# A nanobody against the phenylalanine loop of Csm2

A phenylalanine in a lysine-rich loop is the landmark of this site on Csm2, a CRISPR system Cms protein from Desulfobacterales. The binder is a nanobody, and numbering runs sequentially along each chain instead of following an antibody scheme. All structures and binding effects here come from computation, not experiment.

Target: MNFWKDKEKGHVNAELFSKEAERMAEKLGNEGKNFKGKIDKNKSSQIRKFYDELVRLADEVRHAPERWPLIEPRVHMLVAKAAYASGRGLVSDGFRGFIQDGATSVSNPEELQIWKDYFESIIGFFKMKYPKD

Starting nanobody: QVQLVESGGGLVQAGGSLRLSCAASGITSDIYETGWYRQAPGKERELVAGINVFSGSTYYADSVKGRFTISRDNAKNTVYLQMNSLKPEDTAVYYCAARLRSAPTKVYWGQGTQVTVSS

Modelled complex:
Amino acid sequence: MNFWKDKEKGHVNAELFSKEAERMAEKLGNEGKNFKGKIDKNKSSQIRKFYDELVRLADEVRHAPERWPLIEPRVHMLVAKAAYASGRGLVSDGFRGFIQDGATSVSNPEELQIWKDYFESIIGFFKMKYPKD
Amino acid sequence: QVQLVESGGGLVQAGGSLRLSCAASGITSDIYETGWYRQAPGKERELVAGINVFSGSTYYADSVKGRFTISRDNAKNTVYLQMNSLKPEDTAVYYCAARLRSAPTKVYWGQGTQVTVSS
Repeated sequence: MNFWKDKEKGHVNAELFSKEAERMAEKLGNEGKNFKGKIDKNKSSQIRKFYDELVRLADEVRHAPERWPLIEPRVHMLVAKAAYASGRGLVSDGFRGFIQDGATSVSNPEELQIWKDYFESIIGFFKMKYPKD
Repeated sequence: QVQLVESGGGLVQAGGSLRLSCAASGITSDIYETGWYRQAPGKERELVAGINVFSGSTYYADSVKGRFTISRDNAKNTVYLQMNSLKPEDTAVYYCAARLRSAPTKVYWGQGTQVTVSS
């Protein structure tokens, strides 16, 4: 997962929130459709559970950045939760991979915030395409 | 890999019934969706019915609702299509289909079984 356009200058990769988020939302929709074309896996209710936890972690570290070493392990716990949901057929392997890539790429509070915003953008594009899942 | 083998096709008069079976073998624990498609001569393959392996939720093409019922025996890794009130327009080759968690956009197909409904 590529958070930075220029890491040394603190310039965030803006394409995460547009082009990349739309591409990921399309991938999740294609993987989540049943034979009739209805979303059966990657339902908004399922992927939002992960987003809501990510929001909580990002908010905790934003208020207390010195707690990052305590919060980082909880970010990694999302990987096991995604693997469990995937094994139960609730989310696609592409969603599991997204959670794994994000959780293992984030190394500081700022990157956690960027990942949260990227995930929010993905949900936005997903809801636009599948408003009634 | 999975292998799908259909059976139960044949010739039947209009108004009659048939039950199709599709036995799955291979990495069957990875199957999360299975169902039936059909293809009449000169037409595109179309969905007939599907079932989510985990939730048990079923769905049907509008043309078969109320007449066809899909079900699955998880212990036998076998999906069934009960076809009642058959019409000549149901004449087609019926294909079993499956999707695996490990390849979520790929559809695995059986060889097909012919159903012919005479008037």

That phenylalanine, target Phe35, lies against the nanobody's framework and all of its CDR loops. The starting design is the first running best.

## CDR3 and the aromatic contacts

The first candidate combines R99F, R101P and T105D in CDR3, and predicted affinity falls sharply. Binder Arg99 and Arg101 originally hydrogen-bond to the backbones of target Lys33 and Gly87, while Thr105 rests against target Asn30. Phenylalanine and proline side chains cannot donate such bonds, a plausible cost, but the candidate has no reliable modelled pose.

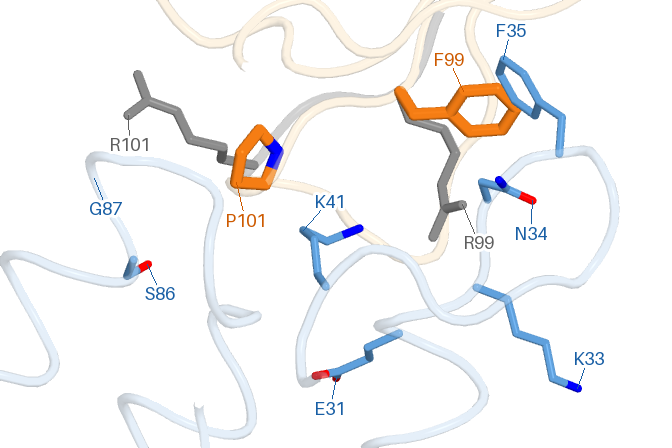
R99F and R101P, laid onto the earlier pose near target Lys33, Phe35 and Gly87, with old side chains gray, new ones orange and target residues blue. The close-ups each come from a single predicted structure, whose polar contacts are dashed; the discussion ignores those that don't recur across predictions.

Y32P with Y59D gives a much poorer predicted binder. In CDR1, Tyr32 leans on target Lys41. In CDR2, Tyr59 covers target Asn34, Phe35 and Lys36 and hydrogen-bonds to the Phe35 backbone. Both rings disappear together and the pose becomes uncertain, so neither loss can be singled out.

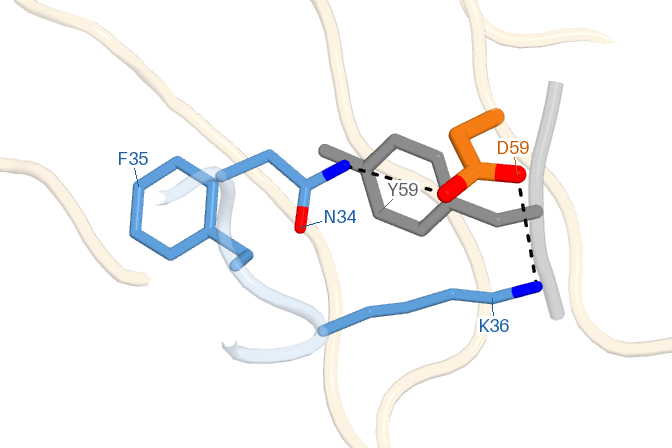
Y59D beside target Asn34, Phe35 and Lys36.

Together, N52R, F54Y and A97P are predicted to be very damaging. Binder Arg52 replaces a hydrogen bond to target Asp40 with a salt bridge and gains backbone hydrogen bonds, but brings positive charge near target Lys41. Binder Pro97 still meets target Phe35, yet position 54 leaves target Arg88 and Gly89, and Tyr32 leaves Lys41. The long arginine may gain its contacts by displacing others.

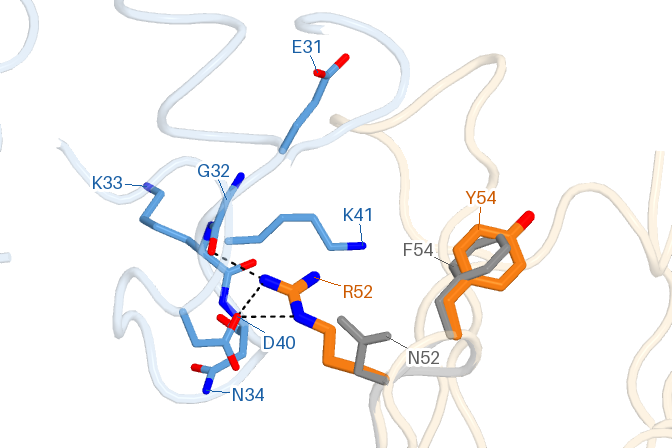
N52R and F54Y near target Lys33, Asn34, Asp40 and Lys41, with the old binder laid onto the new pose.

## CDR1 and target Lys41

With Y32W, predicted affinity rises. The binder's tryptophan keeps the contact with target Lys41 and extends to Ser92, probably because its larger ring covers more surface. Binder Glu33 also gains a salt bridge to Lys41, though it now lies near the like-charged target Asp40. Y32W enters the running best.

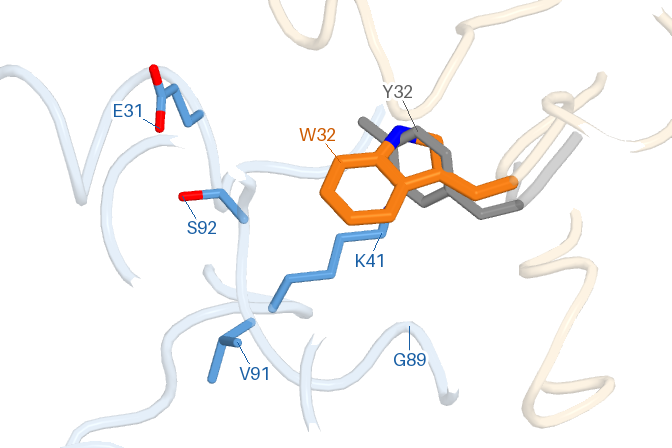
Y32W among target Glu31, Lys41, Gly89, Val91 and Ser92.

E33S is predicted to diminish binding. Binder Glu33 lies along target Asn34 and Phe35, hydrogen-bonds to the Phe35 backbone and pairs with Lys41. Serine only grazes Phe35, and binder Trp32 loses target Ser92. The short, neutral side chain seems to lack the reach and charge for this spot.

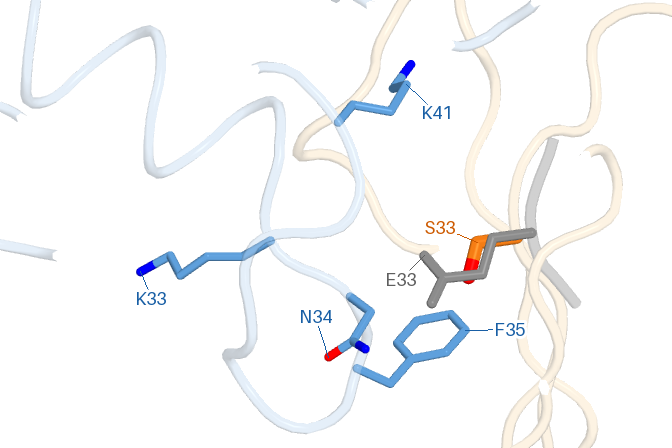
E33S near target Asn34, Phe35 and Lys41.

## Around target Arg88 and Phe35

F54Y alone, in CDR2, leaves predicted binding essentially unchanged. Either binder ring sits against target Arg88 and Gly89, and the added hydroxyl finds no new partner. The mutation is not kept.

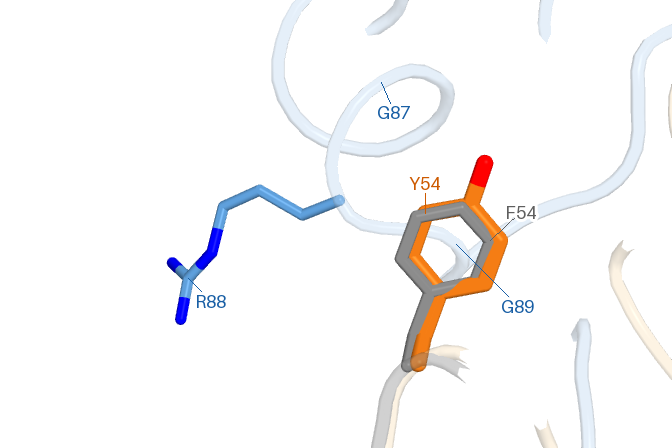
F54Y beside target Gly87, Arg88 and Gly89.

Pairing F54Y with A103N in CDR3 is predicted to be tolerated, with no clear gain. The ring holds its place, and neither residue at binder position 103 engages the target consistently. Binder Trp32 reaches target Val91, while Glu33 loses both its salt bridge and its closeness to target Asp40. The running best stands.

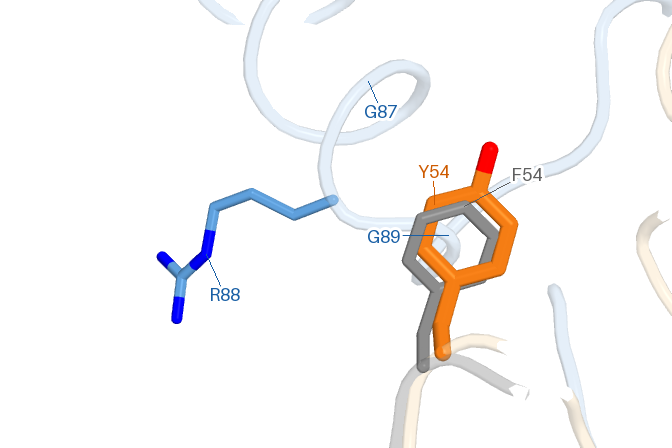
F54Y against target Gly87, Arg88 and Gly89.

Back in CDR1, E33I greatly reduces predicted binding. No trustworthy pose emerges, but isoleucine can supply neither the glutamate's hydrogen bond nor its charge. Taken with E33S, this suggests that the position needs a long, polar side chain.

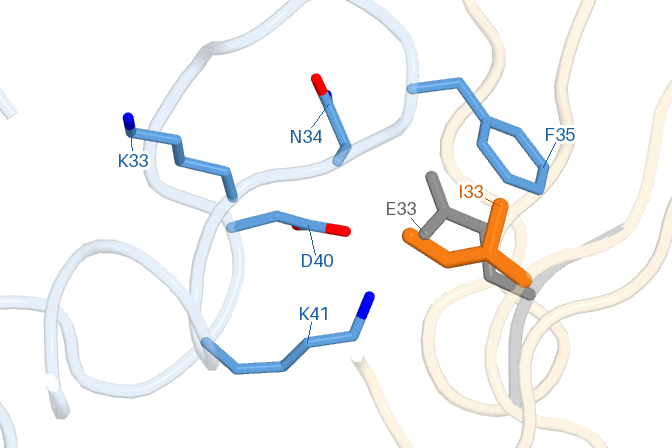
E33I, laid onto the earlier pose near target Asn34, Phe35, Asp40 and Lys41.

A candidate carrying G35S, N52R and Y59K is a far poorer predicted binder. It enlarges a CDR1 glycine that skims target Phe35, replaces the partner of target Asp40 and removes the Tyr59 ring. Added positive charge may suit this lysine-rich site badly, although without a dependable pose that remains a guess.

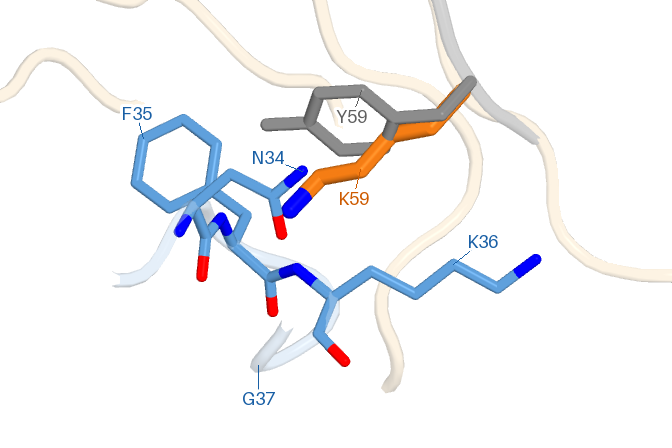
Y59K, laid onto the earlier pose beside target Asn34, Phe35 and Lys36.

The combination of D30S, F54Y and V107T is predicted to boost binding. Binder position 30, in CDR1, makes no lasting contact before or after, Tyr54 stays against target Arg88 and Gly89, and Thr107 in CDR3 touches target Phe35 more lightly than valine does. Binder Trp32 gains target Val91, while Glu33 gives up its hydrogen bond to the target backbone. These contacts do not explain the gain. F54Y is neutral alone, and the other mutations are not tested separately. All three join the running best.

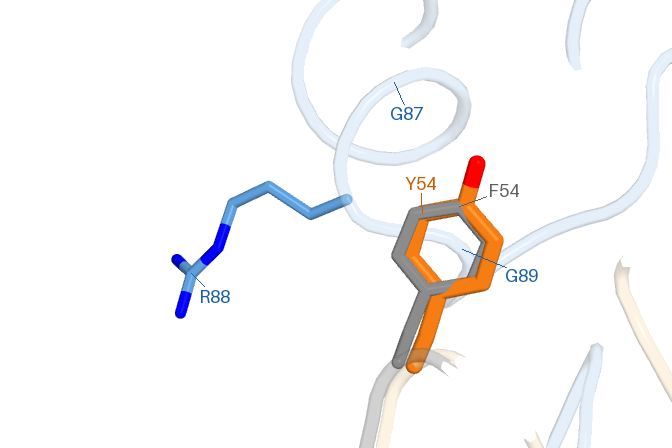
F54Y next to target Gly87, Arg88 and Gly89.

Predicted affinity falls steeply with N52L, Y54F and A97G, and the candidate cannot be placed reliably. Leucine cannot reproduce binder Asn52's hydrogen bond to target Asp40, and glycine removes a methyl group beside target Phe35. Since phenylalanine and tyrosine score alike at position 54 earlier, these other changes are the likelier causes.

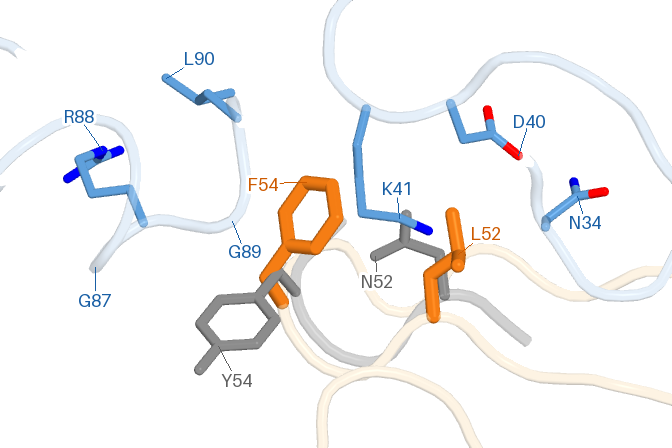
Y54F and N52L near target Asp40, Lys41, Arg88 and Gly89.

T34L in CDR1 with A98P in CDR3 is predicted to be strongly damaging. Both binder positions merely brush target Phe35, before and after. However, binder Trp32 loses target Gly89 and Val91, and Glu33 loses its salt bridge. Added bulk or proline's rigid backbone may shift the loops that present these residues.

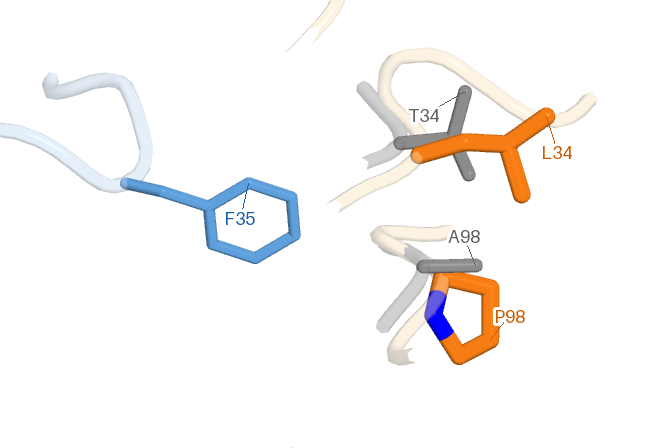
T34L and A98P near target Phe35.

## The rim of the interface

S57D makes little difference to predicted affinity. Neither serine nor aspartate at this CDR2 position keeps in contact with the target, so the new charge has no evident partner. It is not retained.

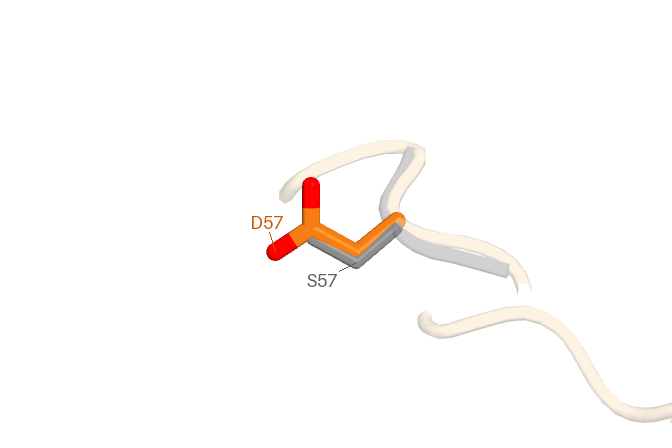
S57D, with no target residue close enough to draw.

Predicted binding is also about level after K106R. This CDR3 mutation preserves positive charge at a position that does not engage the target, and the running best keeps its lysine.

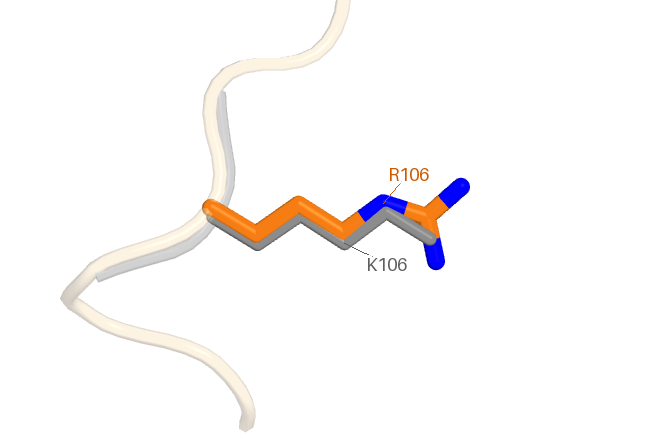
K106R, with no target residue near enough to show.

## The Phe35 pocket and its neighbors

G35M, Y59D and A98M together are predicted to diminish binding greatly. Binder Met35 presses against target Phe35, and Asp59 forms a salt bridge with target Lys36. But position 59 loses target Asn34 and its hydrogen bond to the Phe35 backbone, and binder Met98 has no stable contact. As in the T34L and A98P candidate, Trp32 and Glu33 lose partners. Hydrogen bonds gained by binder Glu33 and Arg101 apparently do not compensate.

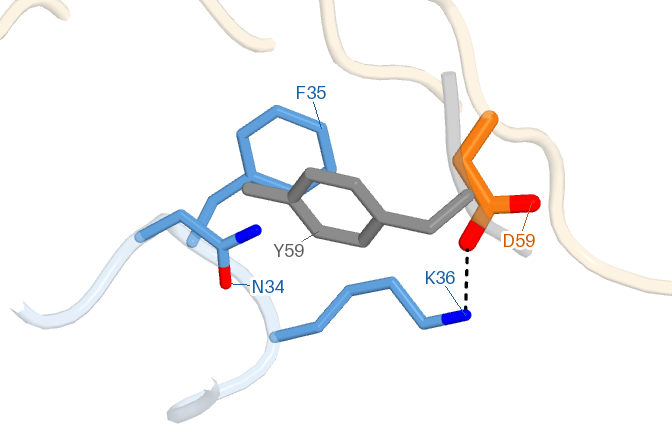
Y59D alongside target Asn34, Phe35 and Lys36.

Y54L yields a much poorer predicted binder. Leucine still touches target Arg88 and Gly89, and binder Glu33 regains its bond to the target backbone, but Trp32 withdraws from target Gly89 and Val91. A flat ring at position 54, whether phenylalanine or tyrosine, may fit the arginine better and help seat the tryptophan.

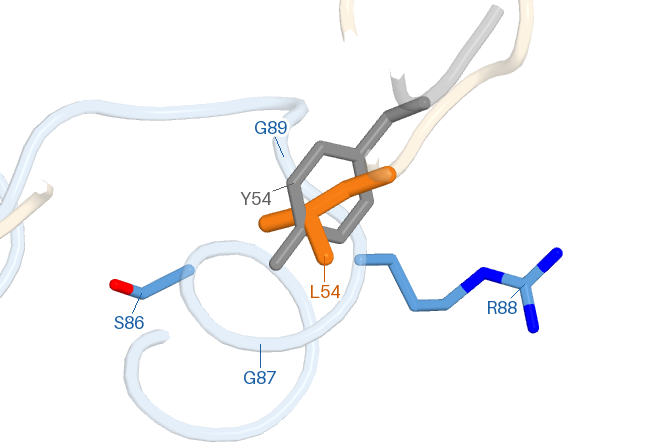
Y54L near target Ser86, Gly87, Arg88 and Gly89.

T34S with A103N is predicted to be advantageous. Binder Ser34 only skims target Phe35, as threonine does, and Asn103 has no persistent contact. Elsewhere, binder Trp32 gains a hydrogen bond to the backbone of target Glu31, its own backbone bonds to Lys41, and binder Asn52 settles against target Asp40. The smaller serine may let CDR1 sit closer. A103N brings no gain in its earlier pairing, but T34S is never tested alone. Both are carried forward.

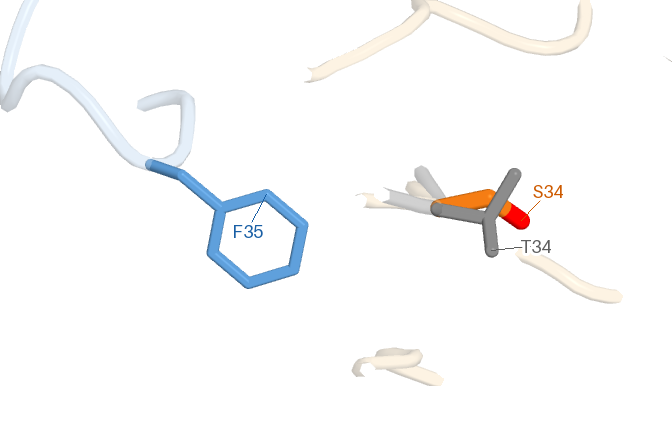
T34S near target Phe35.

## What the target wants

The best design carries D30S, Y32W, T34S, F54Y, A103N and V107T. It is a far better predicted binder than the start, with a confidently modelled interface.

Final nanobody: QVQLVESGGGLVQAGGSLRLSCAASGITSSIWESGWYRQAPGKERELVAGINVYSGSTYYADSVKGRFTISRDNAKNTVYLQMNSLKPEDTAVYYCAARLRSNPTKTYWGQGTQVTVSS

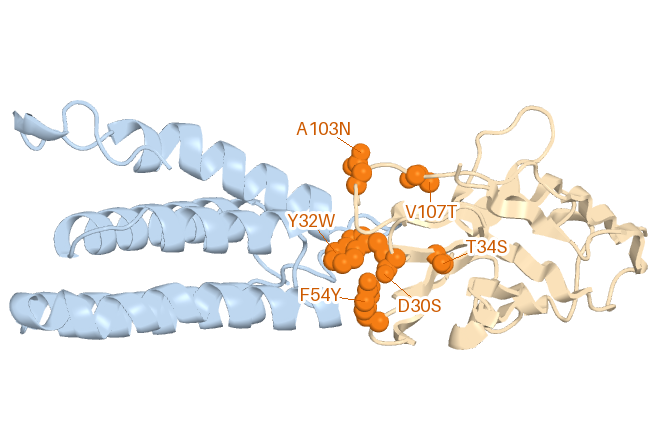
The final complex, with the target pale blue, the binder pale orange and side chains that differ from the start as orange spheres.

The predictions favor enclosing target Phe35 with binder Tyr37, Leu47, Tyr59, Ala97 and Arg99, while Arg99 and Arg101 hydrogen-bond to the target backbone. Much of this core is either never varied or varied only in combination.

The clearest preferences come from single mutations in the binder: tryptophan at 32 to span target Lys41 through to Ser92, glutamate at 33 beside Asn34 and Lys41, and an aromatic ring at 54 against Arg88. Combined mutations also point to keeping binder Asn52 opposite target Asp40, and small residues at binder positions 34, 35 and 98.

The predictions disfavor prolines in the contact loops, extra bulk around target Phe35, and salt bridges gained at the expense of existing surface contact. The charged residues tried at the rim offer no predicted benefit.